# Fitting a helical minibinder to a LuxR family regulator

The target is a LuxR family transcriptional regulator from Actinomycetes, or possibly one domain of it: MSTEHAAQRQAVRLADHAAELLDEARQAPARRAARTLIGGSAQRVTMIALAGSSELSEHLSPAAASLQLISGEAVLVAGDREWQLDAGTLIAIPHQRHSLRAVTDTVVLLTVSVD

The starting design is a 94-residue minibinder: GLLRMVESFMEEMAYMLYLMKGAYEDDLDAFIRRARRRNGGGPLTEADLREVERMRREYEEEVERTMRERMERFMRRFRREARRELRRGRPPFQ

The site spreads across the target's strands and loops. The binder's first helix lies over target Leu60, Pro62, Leu110 and Val112, passes Ala34 and reaches Glu24 and Gln27. Its second helix meets target Ser41, Arg44, Val114 and Asp115.

Every structure and outcome here is a computed prediction, and none comes from an assay. Each trial mutates the current lead, the best binder so far, and is compared with it. Mutations carry forward only when the variant takes the lead.

## Contacts along both helices

The predicted verdict on M20A, R70W and R77H is a setback. In the starting design, binder Met20 rests against target Arg44, binder Arg70 against target Ser41 and Val114, and binder Arg77 forms a salt bridge with target Asp115. The variant has no reliable pose. Lost packing and a weaker charge pair are plausible causes, but they cannot be separated.

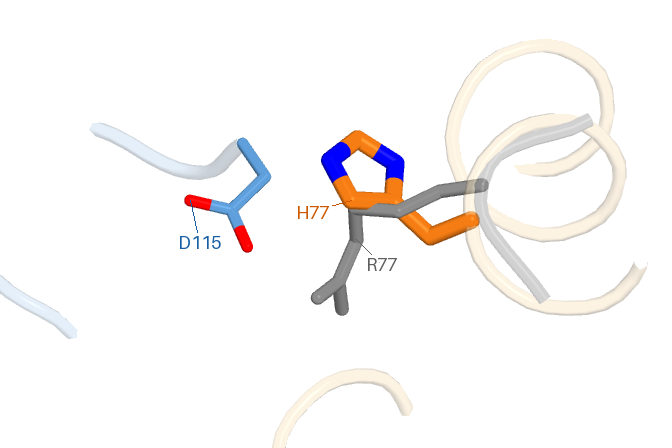
R77H overlaid on the starting pose beside target Asp115, with the old side chain gray, the new one orange and the target blue. Here and below, any dashes link polar atoms that lie close in one sampled model; the text follows the consensus of the predictions, so the two can differ.

With A14S, Y15H and M16Y, the modelled interaction is undermined. Binder Ala14 only grazes the target, but Tyr15 lies against target Glu58, Leu60, Ser61, Pro62 and Val112, and binder Met16 meets target Ser41, Arg44 and Val114. The variant cannot be placed with confidence. A smaller, more polar ring at 15 and a bulkier residue at 16 may both fit poorly.

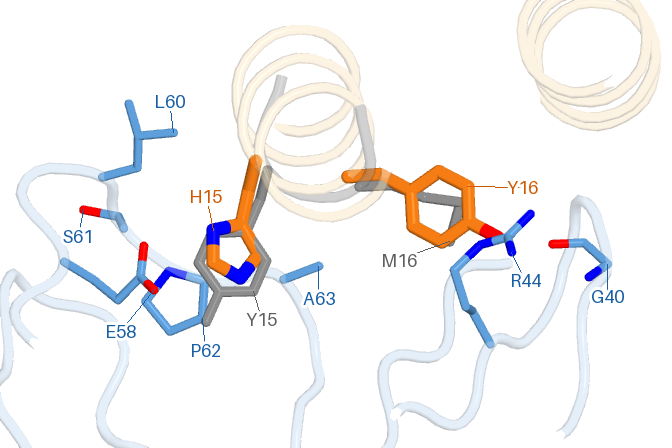
Y15H and M16Y overlaid on the starting pose, near target Arg44, Leu60 and Pro62.

If you make Y18M and R33L, predicted binding goes down. Binder Tyr18 covers target Glu58 and Leu60, while binder Arg33 pairs with target Glu24. The mutations remove a broad ring and a positive charge, and without a dependable pose either could be responsible.

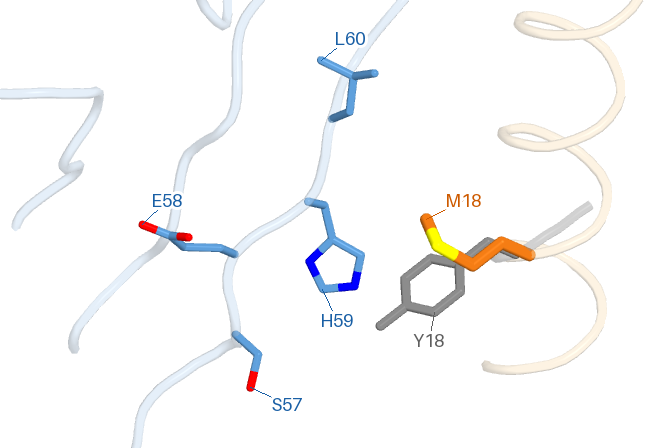
Y18M beside target Ser57, Glu58, His59 and Leu60.

## The strand around target Ala34

For D26S, the prediction is a large improvement. Binder Asp26 forms a salt bridge with target Arg32 and a hydrogen bond to the backbone of target Ala34. Serine gives up the salt bridge, keeps the hydrogen bond and nestles against target Ala34 as well as Ala33. Nearby, binder Ala23 gains contact with target Arg35.

A small, neutral hydroxyl probably suits this close approach better than a carboxylate, which is costly to strip of water. The Ser26 variant becomes the current lead.

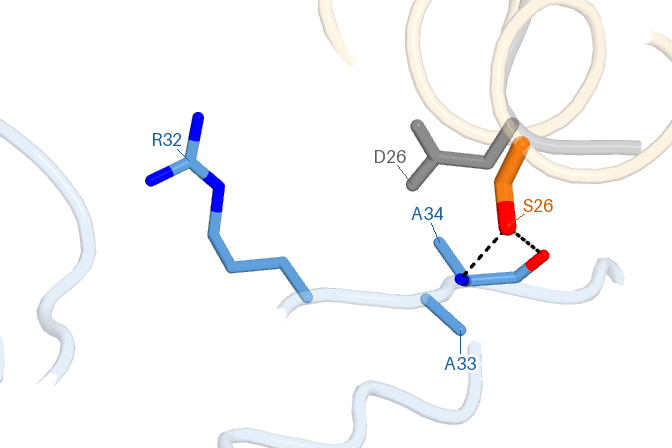
D26S against target Arg32, Ala33 and Ala34.

## The surface around target Leu110 and Arg44

Due to Y15I, L19Y and R33W, the predicted interaction is severely undermined. In the current lead, binder Tyr15 sits among target His59, Ser61, Pro62, His98, Leu110 and Val112, and binder Leu19 also touches target Leu110. Binder Arg33 hydrogen-bonds to the backbone of target Glu24. No credible pose emerges, perhaps because the central packing and this outer bond are disturbed together.

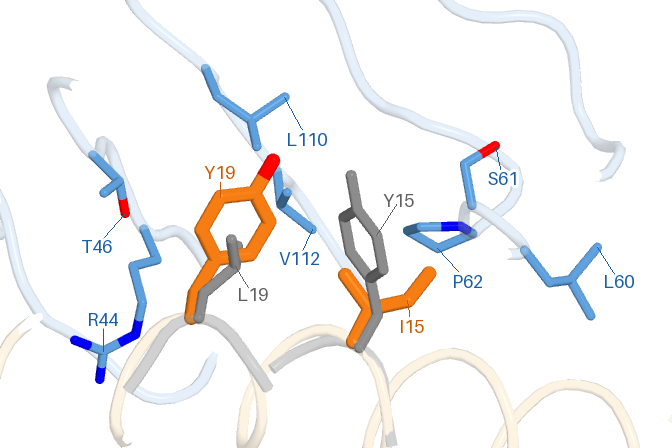
Y15I and L19Y overlaid on the lead's pose, near target Pro62, Leu110 and Val112.

Make Y15M and R33L, and expected binding drops sharply. Methionine cannot reproduce the flat ring that binder Tyr15 presents to target Pro62 and His98, and a leucine side chain cannot hydrogen-bond to target Glu24. The variant's placement is uncertain, so both explanations are inferences.

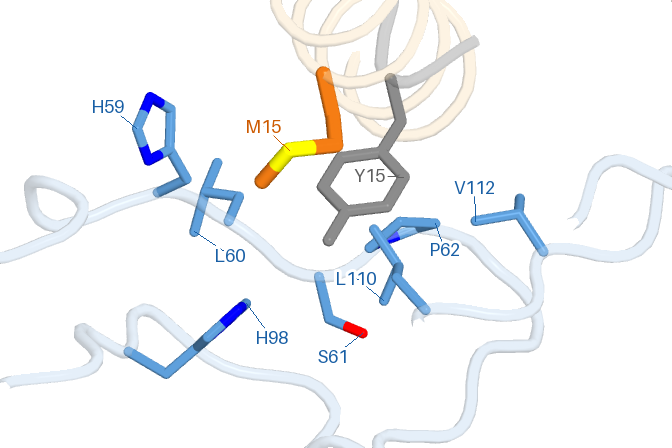
Y15M among target His59, Pro62, His98, Leu110 and Val112.

The computed result for M16D and R70W is a setback. Binder Met16 lies against target Ser41, Arg44 and Val112, and aspartate trades that packing for a salt bridge to Arg44. Binder Trp70 keeps target Val114 but loses Ser41. New hydrogen bonds appear elsewhere, yet the polar gains apparently do not repay the lost packing.

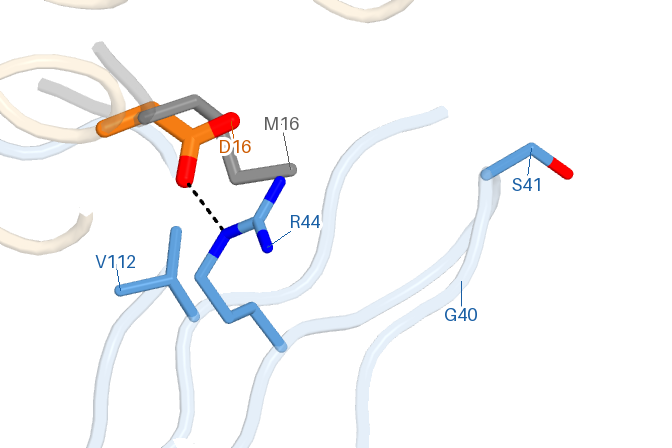
M16D near target Gly40, Ser41, Arg44 and Val112.

Due to M20K, the modelled interaction is badly weakened. Binder Met20 leans on target Arg44, so lysine would bring one positive charge up to another. Repulsion is a likely explanation, although there is no trustworthy pose to confirm it.

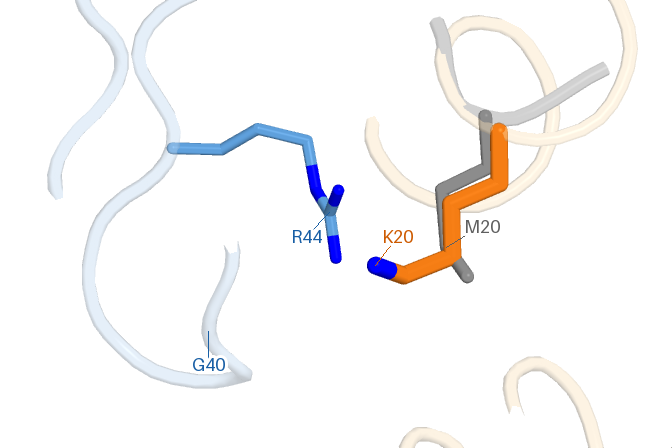
M20K overlaid on the lead's pose, beside target Gly40 and Arg44.

If you introduce L19V, G22L and S26I, predicted binding falls steeply. Valine shortens the binder side chain that reaches target Leu110, and leucine adds bulk where binder Gly22 just brushes target Ala34. Isoleucine replaces the small hydroxyl at binder position 26 with a branched hydrocarbon. With no settled pose, the blame cannot be assigned.

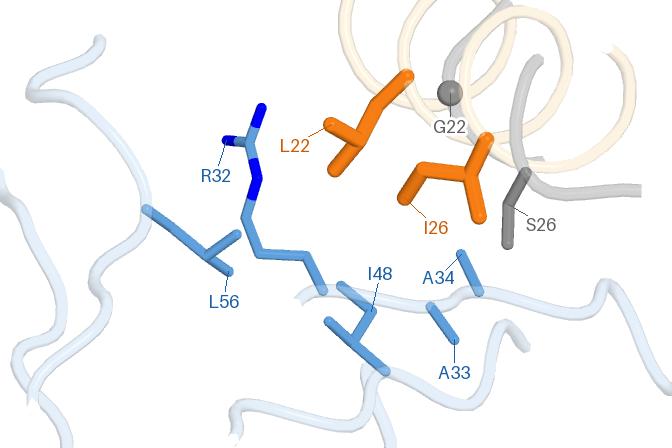
S26I and G22L near target Ala33, Ala34, Ile48 and Leu56.

The forecast for Y15R, E69Q and R70D is a major setback. Arginine puts a charge into the partly hydrophobic surroundings of binder Tyr15, while the other mutations alter residues that both contact target Ser41. The first change looks costly, but the complex is too uncertain to show which matters most.

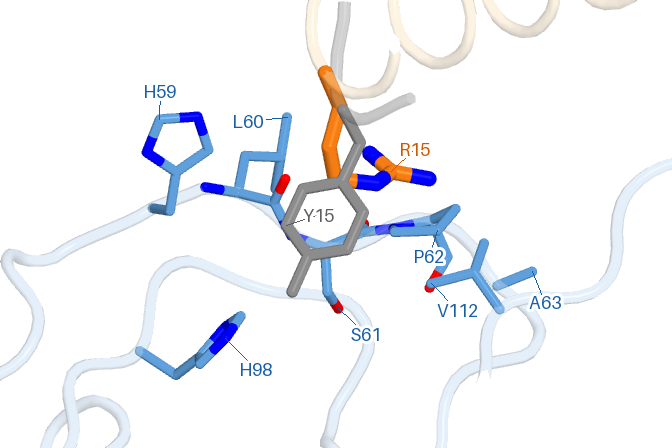
Y15R overlaid on the lead's pose, near target His59, Pro62, His98 and Val112.

With L19W and R73N, the computed interaction is weakened. Binder Trp19 keeps target Leu110 and also reaches Ile48, Leu56 and His59. Binder Asn73 retains a hydrogen bond to the backbone of target Asp115 but loses arginine's hold on target Ser41 and Ala42. That loss may outweigh the added packing, or tryptophan may crowd its site.

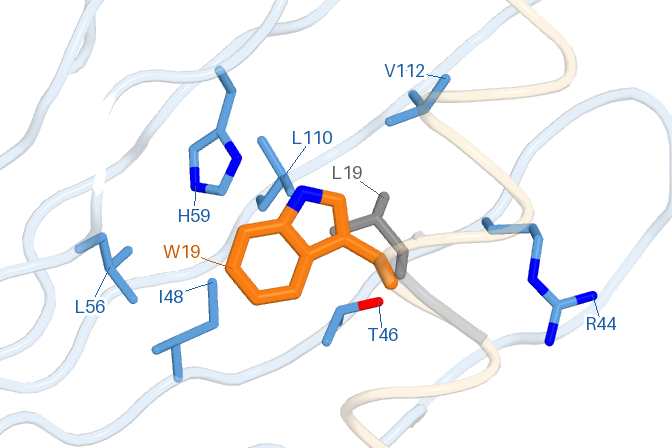
L19W among target Ile48, Leu56, His59 and Leu110.

## Target Ile48, Leu56 and the Ser41 loop

If you make G22M and R70N, predicted binding goes up. Where binder Gly22 has no side chain to offer, methionine settles onto target Ala34, Ile48 and Leu56, a hydrophobic patch that should suit its flexible chain. Binder Asn70 keeps contact with target Ser41 and Val114 and adds a hydrogen bond to the Ser41 backbone. Either mutation could supply the gain, and both join the current lead.

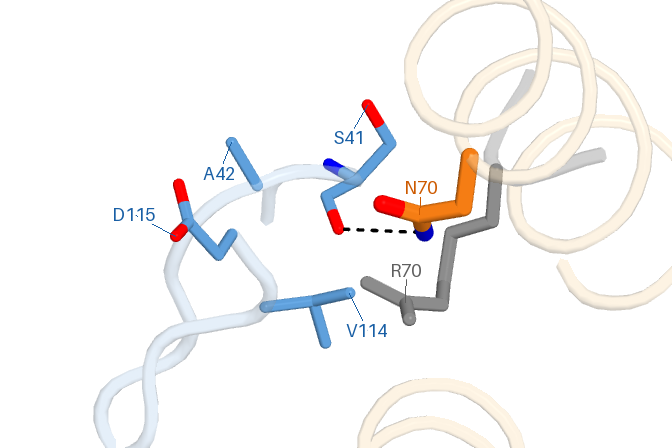
R70N beside target Ser41, Ala42, Val114 and Asp115.

## Target His98 and the polar rim

For Y15F and L19R, the prediction is a large setback. In the current lead, binder Tyr15 hydrogen-bonds to target His98. Phenylalanine lacks the necessary hydroxyl and also loses contact with target His59 and Leu60. Binder Arg19 still touches target Leu110 but no longer Val112, and it brings a charge to a nonpolar surface. Both changes plausibly hurt.

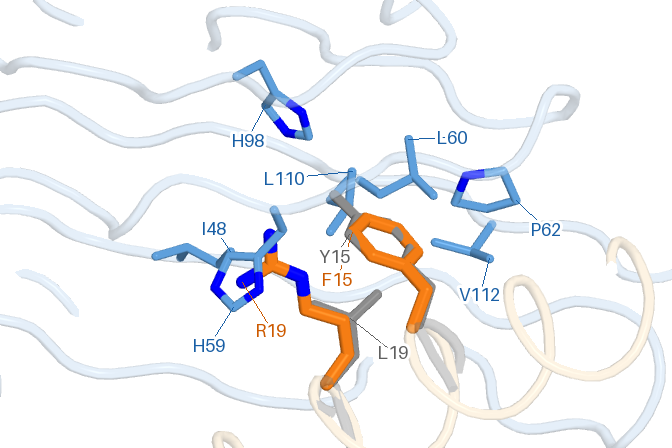
Y15F and L19R near target Pro62, His98, Leu110 and Val112.

Due to E62D, E69D and R77I, the expected interaction is greatly undermined. Binder Glu62 pairs with target Arg44, binder Glu69 hydrogen-bonds to target Ser41, and binder Arg77 pairs with target Asp115. The shorter aspartates may not reach their partners, and isoleucine cannot form a salt bridge. No reliable pose is available to check this.

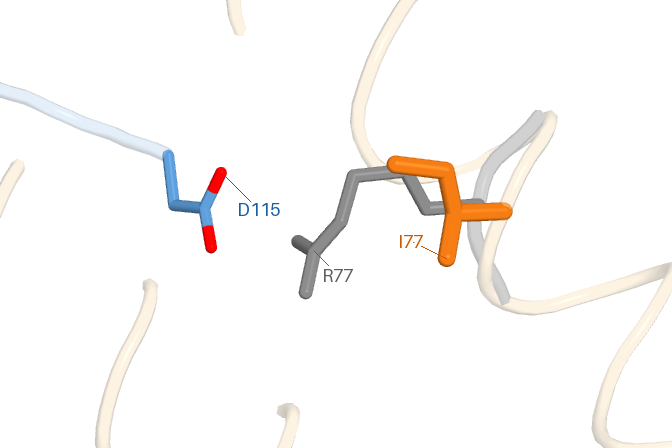
R77I overlaid on the lead's pose, beside target Asp115.

Make F9D, M22R and R37K, and modelled binding goes far down. Binder Arg22 gives up methionine's hydrophobic contacts and sits near target Arg32, where the like charges probably repel. Binder Lys37 loses the hydrogen bond to target Gln27. Binder position 9 has no steady target contact before or after, so its role is unclear.

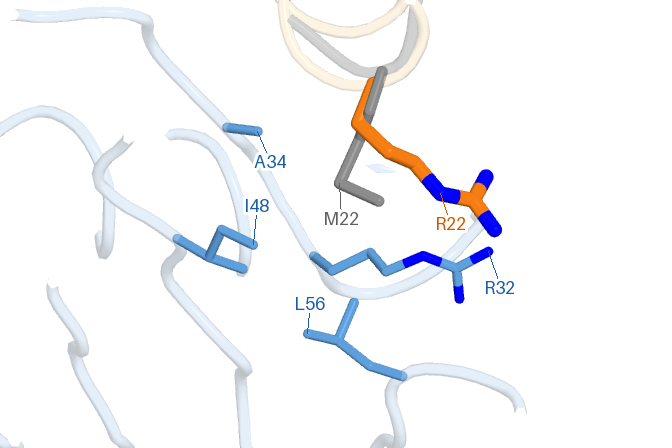
M22R near target Arg32, Ala34, Ile48 and Leu56.

The predicted verdict on R37M is a roughly neutral change. The hydrogen bond from binder Arg37 to target Gln27 disappears, as does the one from binder Arg33 to the backbone of target Glu24. These outer bonds seem to contribute little, perhaps because water competes for them. The current lead keeps Arg37.

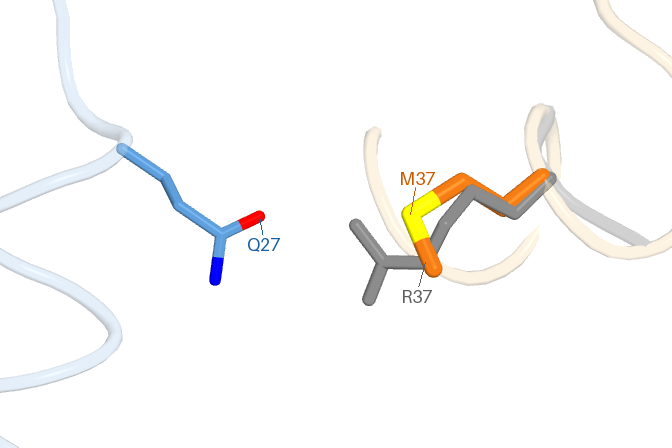
R37M beside target Gln27.

## The loops around target Pro62 and Val114

With E11Q, E12A and T66V, the predicted interaction is reinforced. Binder Gln11 leaves target Leu60 and only skims Ser61. Binder Ala12 keeps target Val114 but loses Pro62, and binder Val66 touches target Ser41 as threonine does. Meanwhile, binder Met13 gains target Val114, and binder Met16 gains target Gln43 and Val112. Removing the glutamates may let the helix settle more snugly, though no mutation is tested alone. All three carry forward.

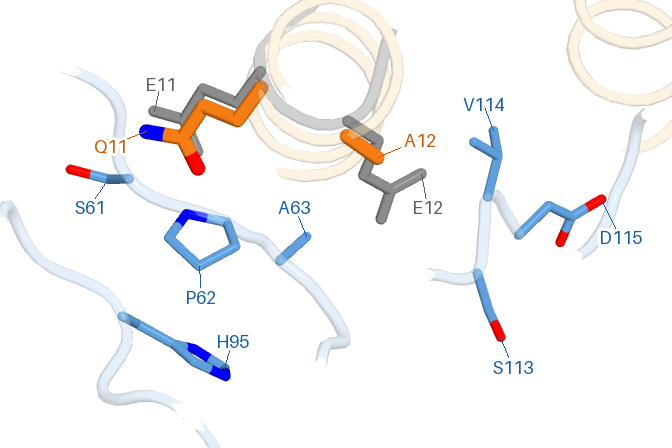
E12A and E11Q near target Ser61, Pro62, Ala63 and Val114.

## The whole interface

The best design overall carries E11Q, E12A, G22M, D26S, T66V and R70N: GLLRMVESFMQAMAYMLYLMKMAYESDLDAFIRRARRRNGGGPLTEADLREVERMRREYEEEVERVMRENMERFMRRFRREARRELRRGRPPFQ

It ranks far above the starting design in the predictions, and its interface is modelled with confidence.

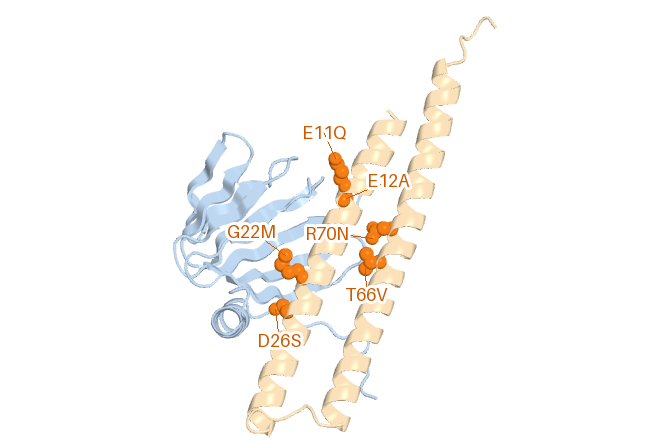
The final complex, with the target pale blue, the binder pale orange and the side chains that differ from the start as orange spheres.

## What this target wants from a binder

The predictions favor a largely hydrophobic face on the binder's first helix: Tyr15 and Tyr18 over the target's Leu60 loop, Leu19 on target Leu110 and Val112, and Met16 and Met20 against target Arg44. Every variant replacing binder Tyr15 or Leu19 fares worse, though always alongside other mutations.

The clearest predicted gain is a small, neutral hydrogen bonder, serine, at binder position 26. Methionine at 22 and asparagine at 70 are favored as a pair, and Gln11, Ala12 and Val66 as a group. On the second helix, the best design keeps long, charged side chains at Glu62, Glu69, Arg73 and Arg77 to reach target Arg44, Ser41 and Asp115. Binder Arg37 appears dispensable.

The predictions argue against lysine at binder position 20 and, less directly, against charges at 15, 16, 19 and 22. On this surface, they tend to favor close, uncharged packing in the middle, with salt bridges kept to the rim.